# Recognition of a Sulfatase-Modifying Factor-Like Protein by a Nanobody

A surface that mixes charged and nonpolar groups poses a double problem. A binder must cover the hydrocarbon closely enough to displace water, yet supply a partner for each polar group that it buries. The site considered here, on a sulfatase-modifying factor enzyme-like domain-containing protein from Rhodospirillales, was of this kind. It brought together a helix bearing arginine, glutamate and alanine, a short stretch of strand, and loops containing proline, leucine and tryptophan.

Target sequence: MSDDHGWGKGQRPVINVSWEDAQGYARWVSARSGLTCRLPSEREWEAAARAGTDTAFWWGDDPRANLANCRDCGPAPIYGSLPAGSFPANPWGLVDMNGNVWEWVQDCWSANRSGPIEQDLAACPQRVIKGGSWYYYSANARWDARAKNDGRLGSYNIGIRLVCEPPAPRR

Starting nanobody (VHH) sequence: EVQLVESGGGLVQPGRSLTLSCAASGFISSFAFLGWYRQAPGKQRELVAAIGRGGTSYADSVKGRFTISRDNAKNSIYLQMNSLRPEDTALYYCAAGESIFMISYWGQGTQVTVSS

Predicted structure:
């Protein structure tokens, strides 16, 4: 909950941000905070979603636990994103890693998950999104589920969360 | 301010074991996330093992071979690496923070080279 950088407690996710816009936002946050803030890699995102578990969702394999905002995750559809932390955090204290909104990761789309080392948008316009959304069924909310979207376009179903870390050592 | 200092790296033959240590200058009990990462030449830095609030996590490539542990009294984090393979060759870093998304401190790294 409090460790979900980029979303305030009780705030709705930031949406309608393209992957390209997210790069600019990360630079802006970095300048303000004195940290290096960036999109997570797909592998970082997946580790966070699993939070040490080995099931499809952090709570188990049955999506119908009413523990996430996705089309078939609860007793009735919600028809929109919810404020961060409307559902319980996973074992690592992270909210909404399953459902609510898709989230951009840094990776260029590659069907074999071995996305190339940093490429510009001209070379790789399709970027990976993770986590599913309130609009999608639970199959898209699994930790290992993947989709792609044009990195120049925003969507009301796609948000961001950043990794923030100390700047690289000075040389 | 906390400093993290890794040690225990080196050159080893495949199939051998190493234990990495990460000594912290402050209390590691104050961090909700402790991790070991590695970066091989030309590859992205990857999480190898972590201790989070709810338990431990391991990369699939090391599960069953590596064990992360901590000793709060010694302010140290350990990575026991068994059955080492050439693909484990990398610079290994420890990290501490509030979460995997909010890292407060990195170590400088210790080199592990697995070579026949």
């Amino acid at each position: 909950m409090s460790d979900d950088h980029g979303w305030g407690k009780g705030q709705r996710p930031v949406i309608n941000v393209s992957w390209e816009d997210a790069q600019g936002y990360a630079r802006w946050v970095s300048a303000r905070s004195g940290l290096t803030c960036r999109l997570p890699s797909e592998r970082e995102w997946e580790a966070a979603a699993r939070a040490g578990t080995d099931t499809a969702f952090w709570w188990g394999d049955d999506p119908r636990a009413n523990l996430a905002n996705c089309r078939d995750c609860g007793p009735a559809p919600i028809y929109g994103s919810l404020p961060a932390g409307s559902f319980p955090a996973n074992p690592w204290g992270l909210v909404d890693m399953n459902g609510n909104v898709w989230e951009w990761v840094q990776d260029c789309w590659s069907a074999n998950r071995s996305g190339p080392i940093e490429q510009d948008l001209a070379a790789c316009p399709q970027r990976v999104i993770k986590g599913g959304s309130w609009y999608y069924y639970s199959a898209n909310a699994r930790w290992d589920a993947r989709a792609k979207n044009d990195g120049r376009l925003g969507s009301y179903n796609i948000g961001i969360r950043l990794v923030c870390e100390p700047p690289a050592p000075r040389r | 301010e906390v400093q993290l200092v890794e040690s225990g790296g080196g050159l080893v033959q495949p199939g051998r074991s190493l234990t990495l240590s990460c000594a912290a200058s402050g209390f590691i009990s104050s961090f909700a996330f402790l991790g070991w990462y590695r970066q091989a030449p030309g590859k992205q830095r990857e999480l190898v093992a972590a201790i989070g609030r709810g338990g431990t996590s391991y990369a699939d490539s090391v599960k069953g071979r590596f064990t992360i542990s901590r000793d709060n009294a010694k302010n140290s984090i350990y990575l026991q690496m068994n059955s080492l393979r050439p693909e484990d060759t990398a610079l290994y870093y420890c990290a501490a923070g509030e979460s995997i998304f909010m890292i407060s401190y990195w170590g400088q790294g210790t080199q592990v080279t697995v070579s026949s």

All structures and substitution effects came from computation, and none was measured in an experiment. Residues are numbered sequentially along each chain, not by an antibody convention. Each trial was made on, and compared with, the best design up to that point, called the template.

In the starting model, binder Phe33 in CDR1 and Ala50 and Ser57 in CDR2 lay against target Trp92. CDR3 ran beside the target strand, where binder Phe101 and Ile103 formed main-chain hydrogen bonds with Cys164. In the framework, binder Arg45 and Glu46 made salt bridges with target Glu165 and Arg43, respectively.

## 1. Gly52Lys

Gly52Lys, in CDR2, was computed to be strongly unfavorable. The binder's glycine had only grazed target Trp92, and the lysine variant could not be placed reliably on the target. Lack of room for a long, charged side chain is a plausible cause, although there were no dependable contacts to confirm it.

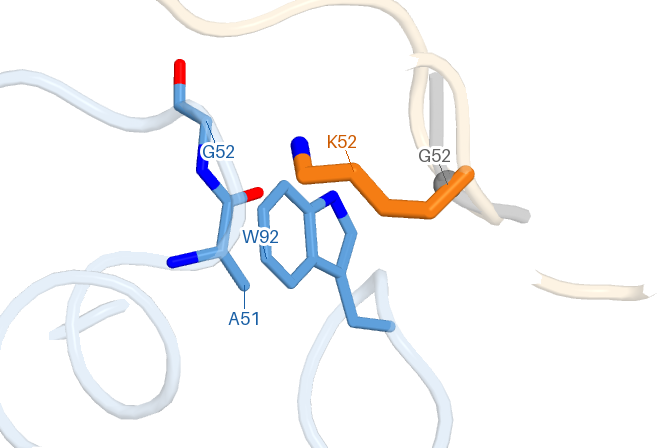
Gly52Lys laid onto the template's pose, with the old residue in gray, the new side chain in orange and target Ala51, Gly52 and Trp92 in blue. In every panel, a dashed line is a polar contact in that particular model; the discussion ignores those that don't recur across predictions.

## 2. Ile103Phe

Ile103Phe, in CDR3, gave a predicted loss. Like isoleucine, phenylalanine bonded through its backbone to target Cys164 and rested on Glu165 and Pro166. Elsewhere, binder Tyr37 gained a hydrogen bond to target Glu44, and binder Ser57 met target Ala47. These contacts did not explain the loss, though a β-branched residue may suit this strand pairing better than an aromatic one.

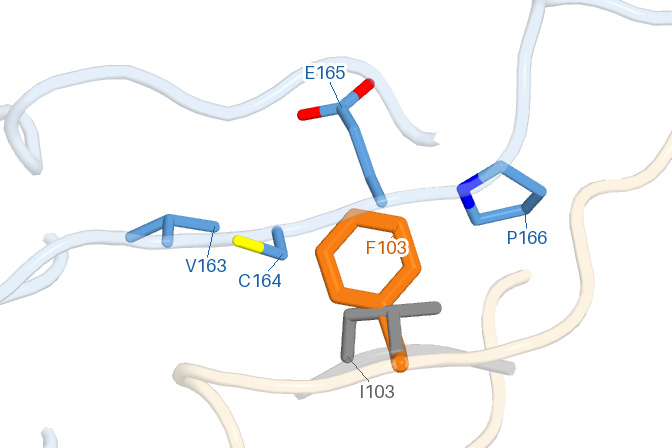
Ile103Phe beside target Val163, Cys164, Glu165 and Pro166.

## 3. Gly52Leu

A large predicted loss followed from Gly52Leu. Leucine pressed against target Trp92, which glycine had scarcely reached, but the nanobody shifted on the site. Binder Ile100 left target Ala48 and binder Lys63 moved away from target Arg50, while binder Leu91 met target Arg171 and binder Trp106 bonded to the backbone of target Pro166. The added bulk seems to have been accommodated at the expense of the overall fit.

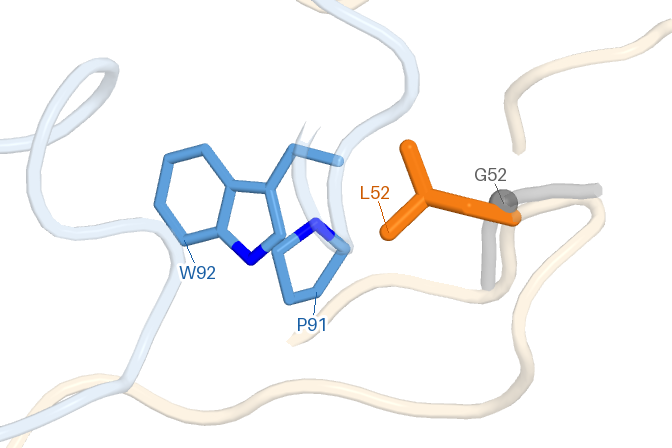
Gly52Leu near target Pro91 and Trp92, with the earlier binder laid onto the new pose.

## 4. Met102Trp

The CDR3 substitution Met102Trp was computed to be unfavorable. Methionine had lain against target Cys164, and tryptophan kept that contact while extending to Leu35. The wider reach offered no explanation for the loss, although a rigid indole may be harder to seat than a flexible thioether.

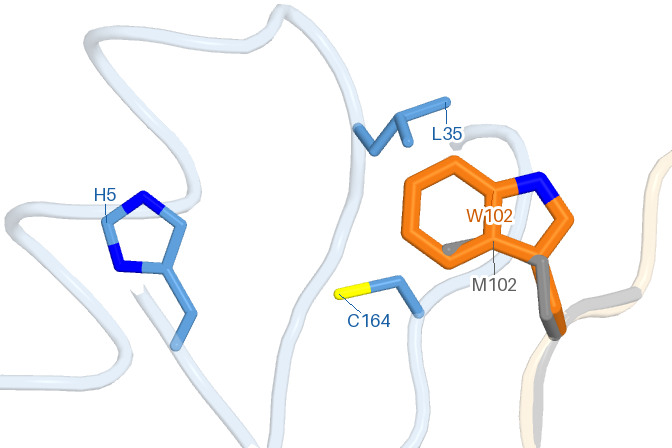
Met102Trp with target His5, Leu35 and Cys164.

## 5. Phe101Tyr

Phe101Tyr, in CDR3, was predicted to be essentially neutral. The phenyl ring had occupied a pocket lined by target Pro40, Ala48, Leu94, Met97, Arg161 and Val163. Tyrosine preserved this packing and the main-chain bond to Cys164, and also touched Leu162. The pocket apparently tolerated a hydroxyl on the same ring without profiting from it, and the template kept phenylalanine.

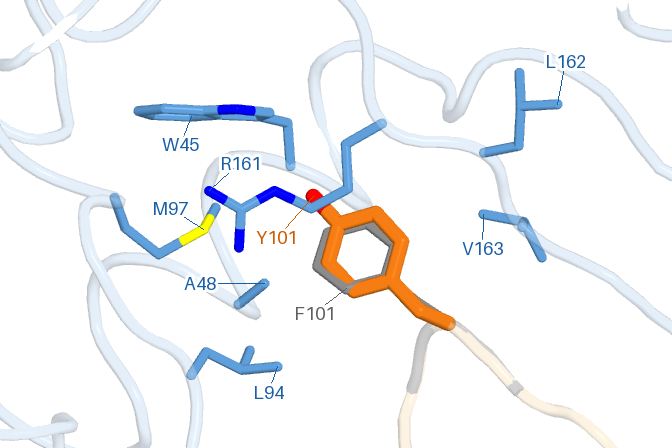
Phe101Tyr among target Ala48, Leu94, Met97, Arg161, Leu162 and Val163.

## 6. Phe101Leu

Phe101Leu produced a large predicted loss. Whereas phenylalanine had spanned the target pocket from Ala48 to Val163, the leucine variant had no well-defined binding geometry. Leucine is nonpolar but smaller and not flat, so the result suggests that hydrophobicity alone was insufficient here.

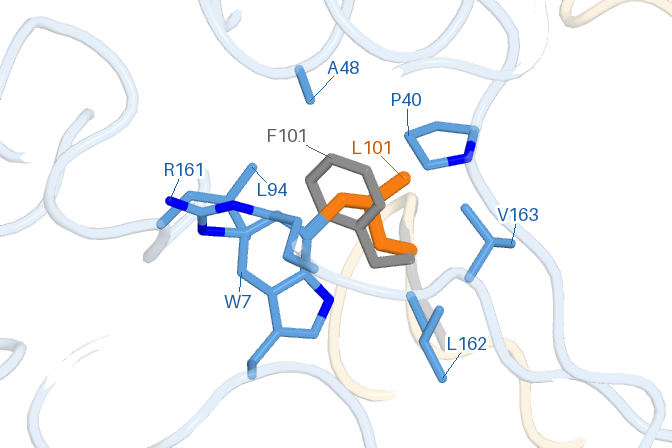
Phe101Leu with target Pro40, Ala48, Leu94, Arg161 and Val163.

## 7. Phe101Asp

Phe101Asp was computed to be highly unfavorable. The ring that had lain among target Pro40, Leu94 and Met97 was gone, and no trustworthy model of the complex emerged. A short carboxylate would be expected to fill little of the pocket and to be costly to dehydrate, even with target Arg161 nearby.

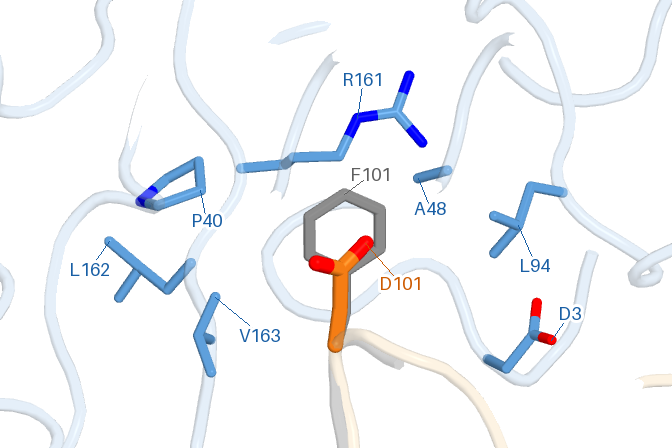
Phe101Asp laid onto the template's pose, near target Pro40, Ala48, Leu94, Arg161 and Val163.

## 8. Met102Tyr

Met102Tyr brought no appreciable predicted change, and methionine was retained. Tyrosine added target Leu35 to the existing contact with Cys164, just as tryptophan had. Since the two aromatic residues touched the same partners but fared differently, reaching Leu35 did not itself decide the outcome. The smaller ring may simply have fitted more easily.

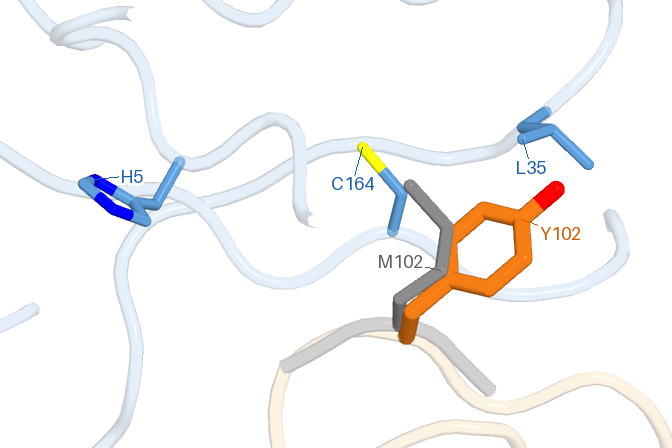
Met102Tyr beside target His5, Leu35 and Cys164.

## 9. Ile103Val

Ile103Val led to a predicted loss. Valine maintained the backbone bond to target Cys164 and the contact with Glu165, but no longer reached Pro166. Both side chains are β-branched, so the missing methylene group was the likely cause. Together with the phenylalanine result, this pointed to a position sensitive to both length and shape.

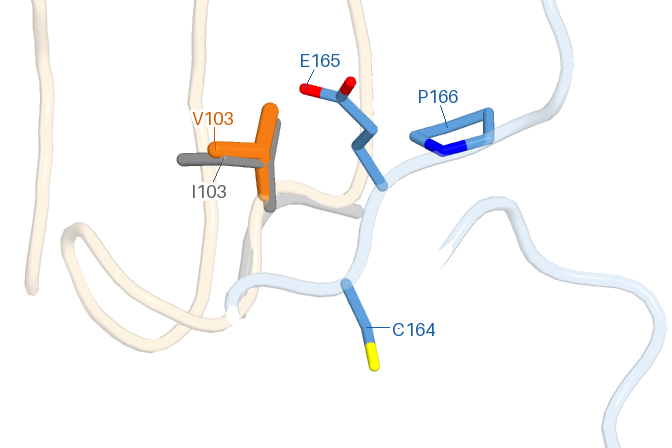
Ile103Val alongside target Cys164, Glu165 and Pro166.

## 10. Phe101Trp

For Phe101Trp, the computed effect was strongly unfavorable. The close packing of phenylalanine gave way to a complex whose arrangement was uncertain. Aromatic character was evidently not enough: the fused rings were probably too broad for a pocket that accepted phenylalanine and tyrosine.

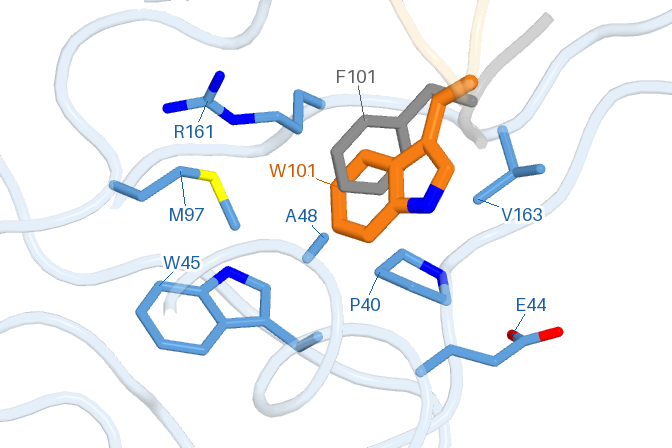
Phe101Trp with target Pro40, Glu44, Trp45, Ala48, Met97, Arg161 and Val163.

## 11. Phe101Gln

Phe101Gln incurred a large predicted loss. With the phenyl ring removed from the target pocket, the nanobody could not be positioned with any certainty. Glutamine avoids the charge of aspartate, but its flexible, polar side chain was presumably a poor match for walls made largely of hydrocarbon.

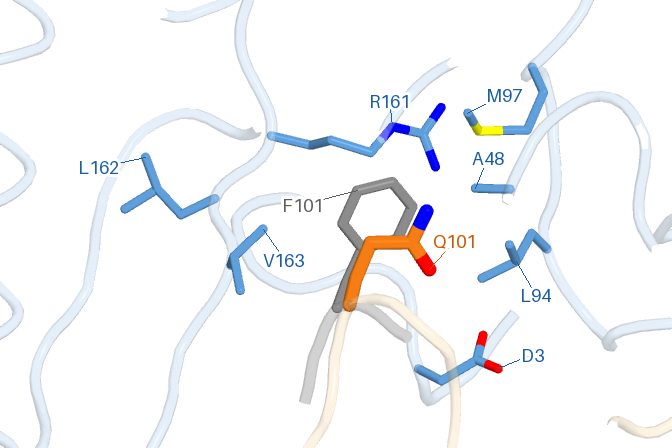
Phe101Gln laid onto the template's pose, among target Ala48, Leu94, Met97, Arg161 and Val163.

## 12. Arg53His

Arg53His, in CDR2, was computed to be favorable, and the variant became the template. Arginine had made only glancing contact with target Pro91, Trp92 and Gly93, and histidine lay just as lightly against Pro91 and Trp92. Nearby, binder Ser57 came to rest on target Ala47. These small differences did not clearly account for the gain. A compact, mostly neutral ring may have sat more comfortably beside the target loop than a long cation.

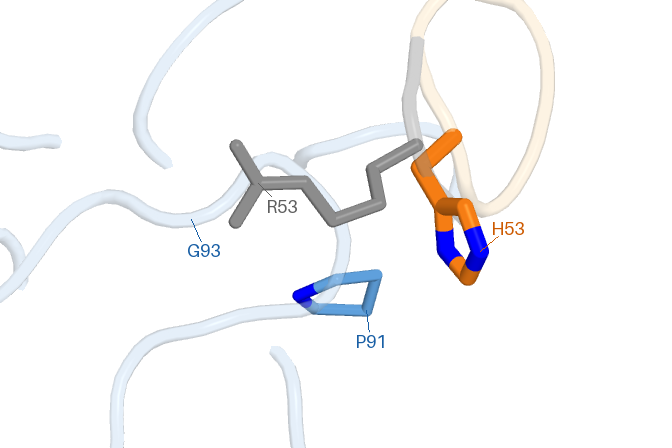
Arg53His near target Pro91 and Gly93.

## 13. Gly55Arg

Gly55Arg, in CDR2, gave a predicted gain and was carried forward with His53. Glycine had offered only a backbone hydrogen bond to target Trp92. Arginine kept it and laid its side chain against target Gly52 and Pro91. It formed no salt bridge, so the benefit probably came from covering more of these loops.

The surrounding contacts also adjusted. Binder Phe33 and the backbone of binder Gly52 engaged target Trp92, while binder Arg45 approached the like-charged target Arg38. Binder Tyr37 and Leu47 withdrew from target Glu44, as did binder Gln44 from target Glu118.

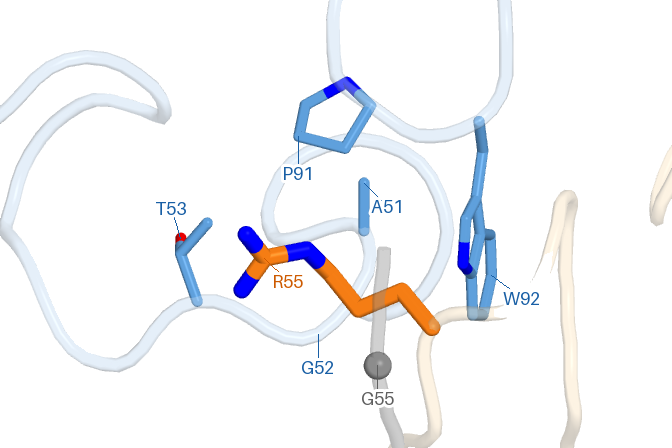
Gly55Arg with target Ala51, Gly52, Thr53, Pro91 and Trp92.

## 14. Gly52Lys

On the template containing His53 and Arg55, Gly52Lys was computed to be strongly unfavorable. Lysine retained the glycine's backbone bond to target Trp92, lay against that residue and also bonded to its main chain. Binder His53 switched its hydrogen bond from the backbone of target Trp92 to that of Pro91. The added contacts left the large loss unexplained, although strain in the loop or partial burial of the charge could have outweighed them.

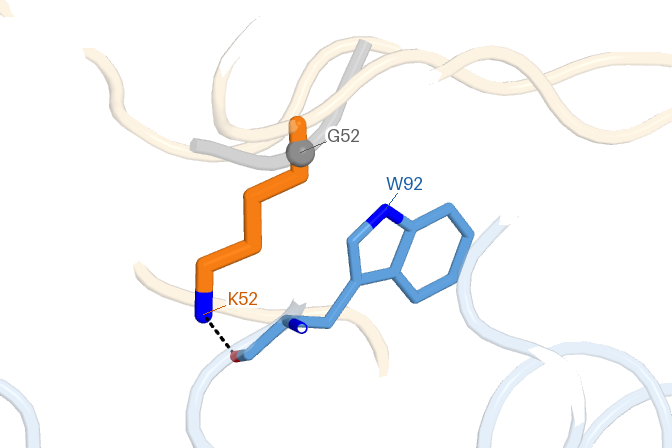
Gly52Lys beside target Trp92.

## 15. Met102Ser

A predicted loss accompanied Met102Ser. Where methionine had covered target Cys164, serine only brushed His5 and Cys164, and binder Trp106 lost its contact with target Pro169. The position appeared to need enough side chain to cover the strand, as methionine and tyrosine did, while the tryptophan result suggested an upper limit on size.

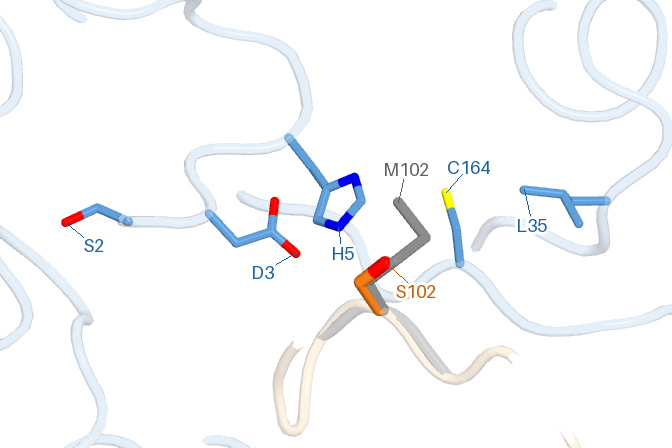
Met102Ser with target Ser2, Asp3, His5, Leu35 and Cys164.

## 16. Ser57Asp

Ser57Asp, in CDR2, was computed to be favorable and joined His53 and Arg55 in the template. Serine had rested against target Trp92. Aspartate kept that contact, touched Ala47 and formed salt bridges with Arg43 and Arg50. These arginines lie about two turns apart on one face of the target helix, and placing a carboxylate within reach of both was the likely source of the gain.

Binder Leu47 also met target Arg43 through packing and a backbone hydrogen bond, and the backbone of binder Tyr58 bonded to target Arg50. Binder Arg45 moved clear of the like-charged target Arg38. In exchange, binder Glu46 gave up its salt bridge with target Arg43, and binder Phe33 left target Trp92.

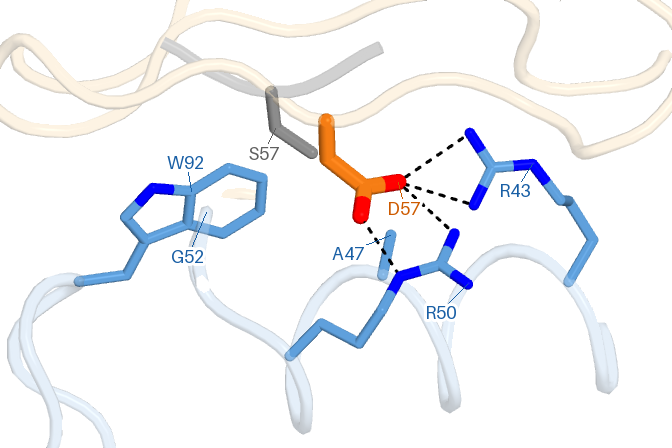
Ser57Asp among target Arg43, Ala47, Arg50, Gly52 and Trp92.

## 17. Gly52Lys

With Asp57 now in the template, Gly52Lys gave a large predicted loss. The binder's glycine had bonded through its backbone to target Trp92, whereas the lysine variant yielded no reliable bound arrangement. The same outcome on three templates, together with the leucine result, suggested a need for the small size or backbone freedom of glycine.

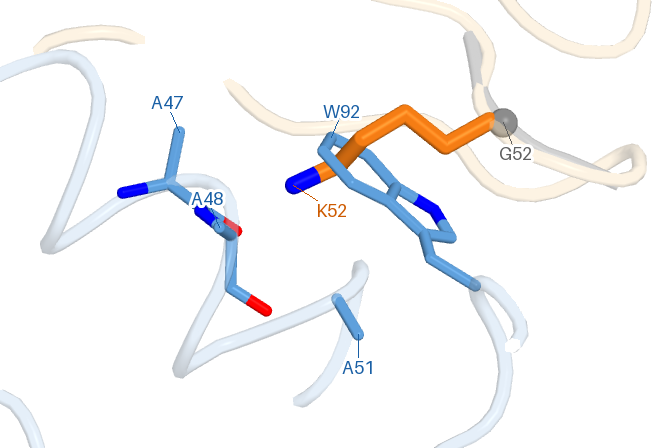
Gly52Lys laid onto the template's pose, near target Ala47, Ala48, Ala51 and Trp92.

## 18. Ser104Ala

Ser104Ala, in CDR3, was computed to be about neutral, and serine stayed. Both residues only skimmed target Pro166. The hydroxyl apparently contributed little at this edge of the interface.

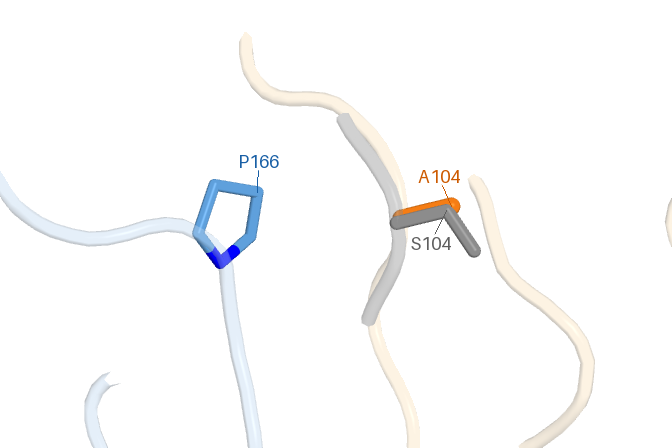
Ser104Ala near target Pro166.

## The resulting design

The best design overall carried Arg53His/Gly55Arg/Ser57Asp, all in CDR2. It showed a large predicted gain over the starting nanobody, and its interface was modelled with confidence.

Final sequence: EVQLVESGGGLVQPGRSLTLSCAASGFISSFAFLGWYRQAPGKQRELVAAIGHGRTDYADSVKGRFTISRDNAKNSIYLQMNSLRPEDTALYYCAAGESIFMISYWGQGTQVTVSS

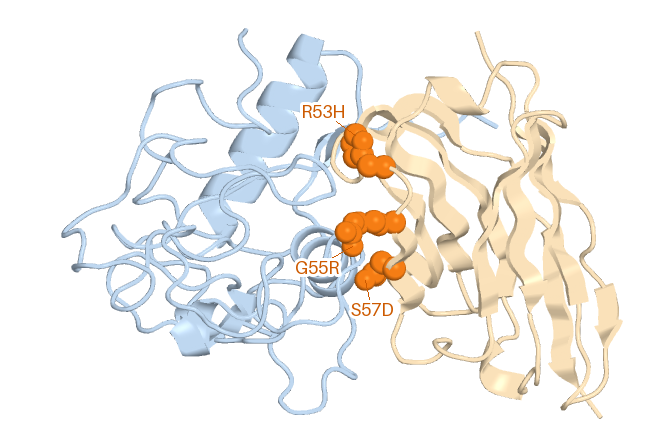
The whole final complex, with the target in pale blue, the binder in pale orange and the Arg53His/Gly55Arg/Ser57Asp side chains as orange spheres.

## What the site asked of a binder

Along the target strand, the predictions favored a CDR3 whose backbone paired with Cys164 and whose side chains were closely matched in size. Binder position 101 needed a single six-membered aromatic ring, phenylalanine or tyrosine, in the pocket around target Leu94, Met97 and Val163. Isoleucine was preferred at binder position 103, and methionine or tyrosine at 102, while 104 accepted serine or alanine.

Around target Trp92 and the neighboring helix, the predictions favored glycine at binder position 52, histidine at 53, an arginine at 55 lying against target Pro91, and an aspartate at 57 facing target Arg43 and Arg50. In the final model, binder His53 rested on target Trp92, and the framework lent support through a salt bridge from Asp60 to target Arg50 and contacts from Trp106 to target Glu165 and Pro166.

The changes most to be avoided, by prediction, were a bulky side chain at binder position 52 and an aliphatic, small polar or oversized residue at 101. Lesser penalties came with serine or tryptophan at 102 and valine or phenylalanine at 103. Additional contacts alone were a poor guide, and the predictions favored side chains whose size, shape and charge suited their part of the target surface.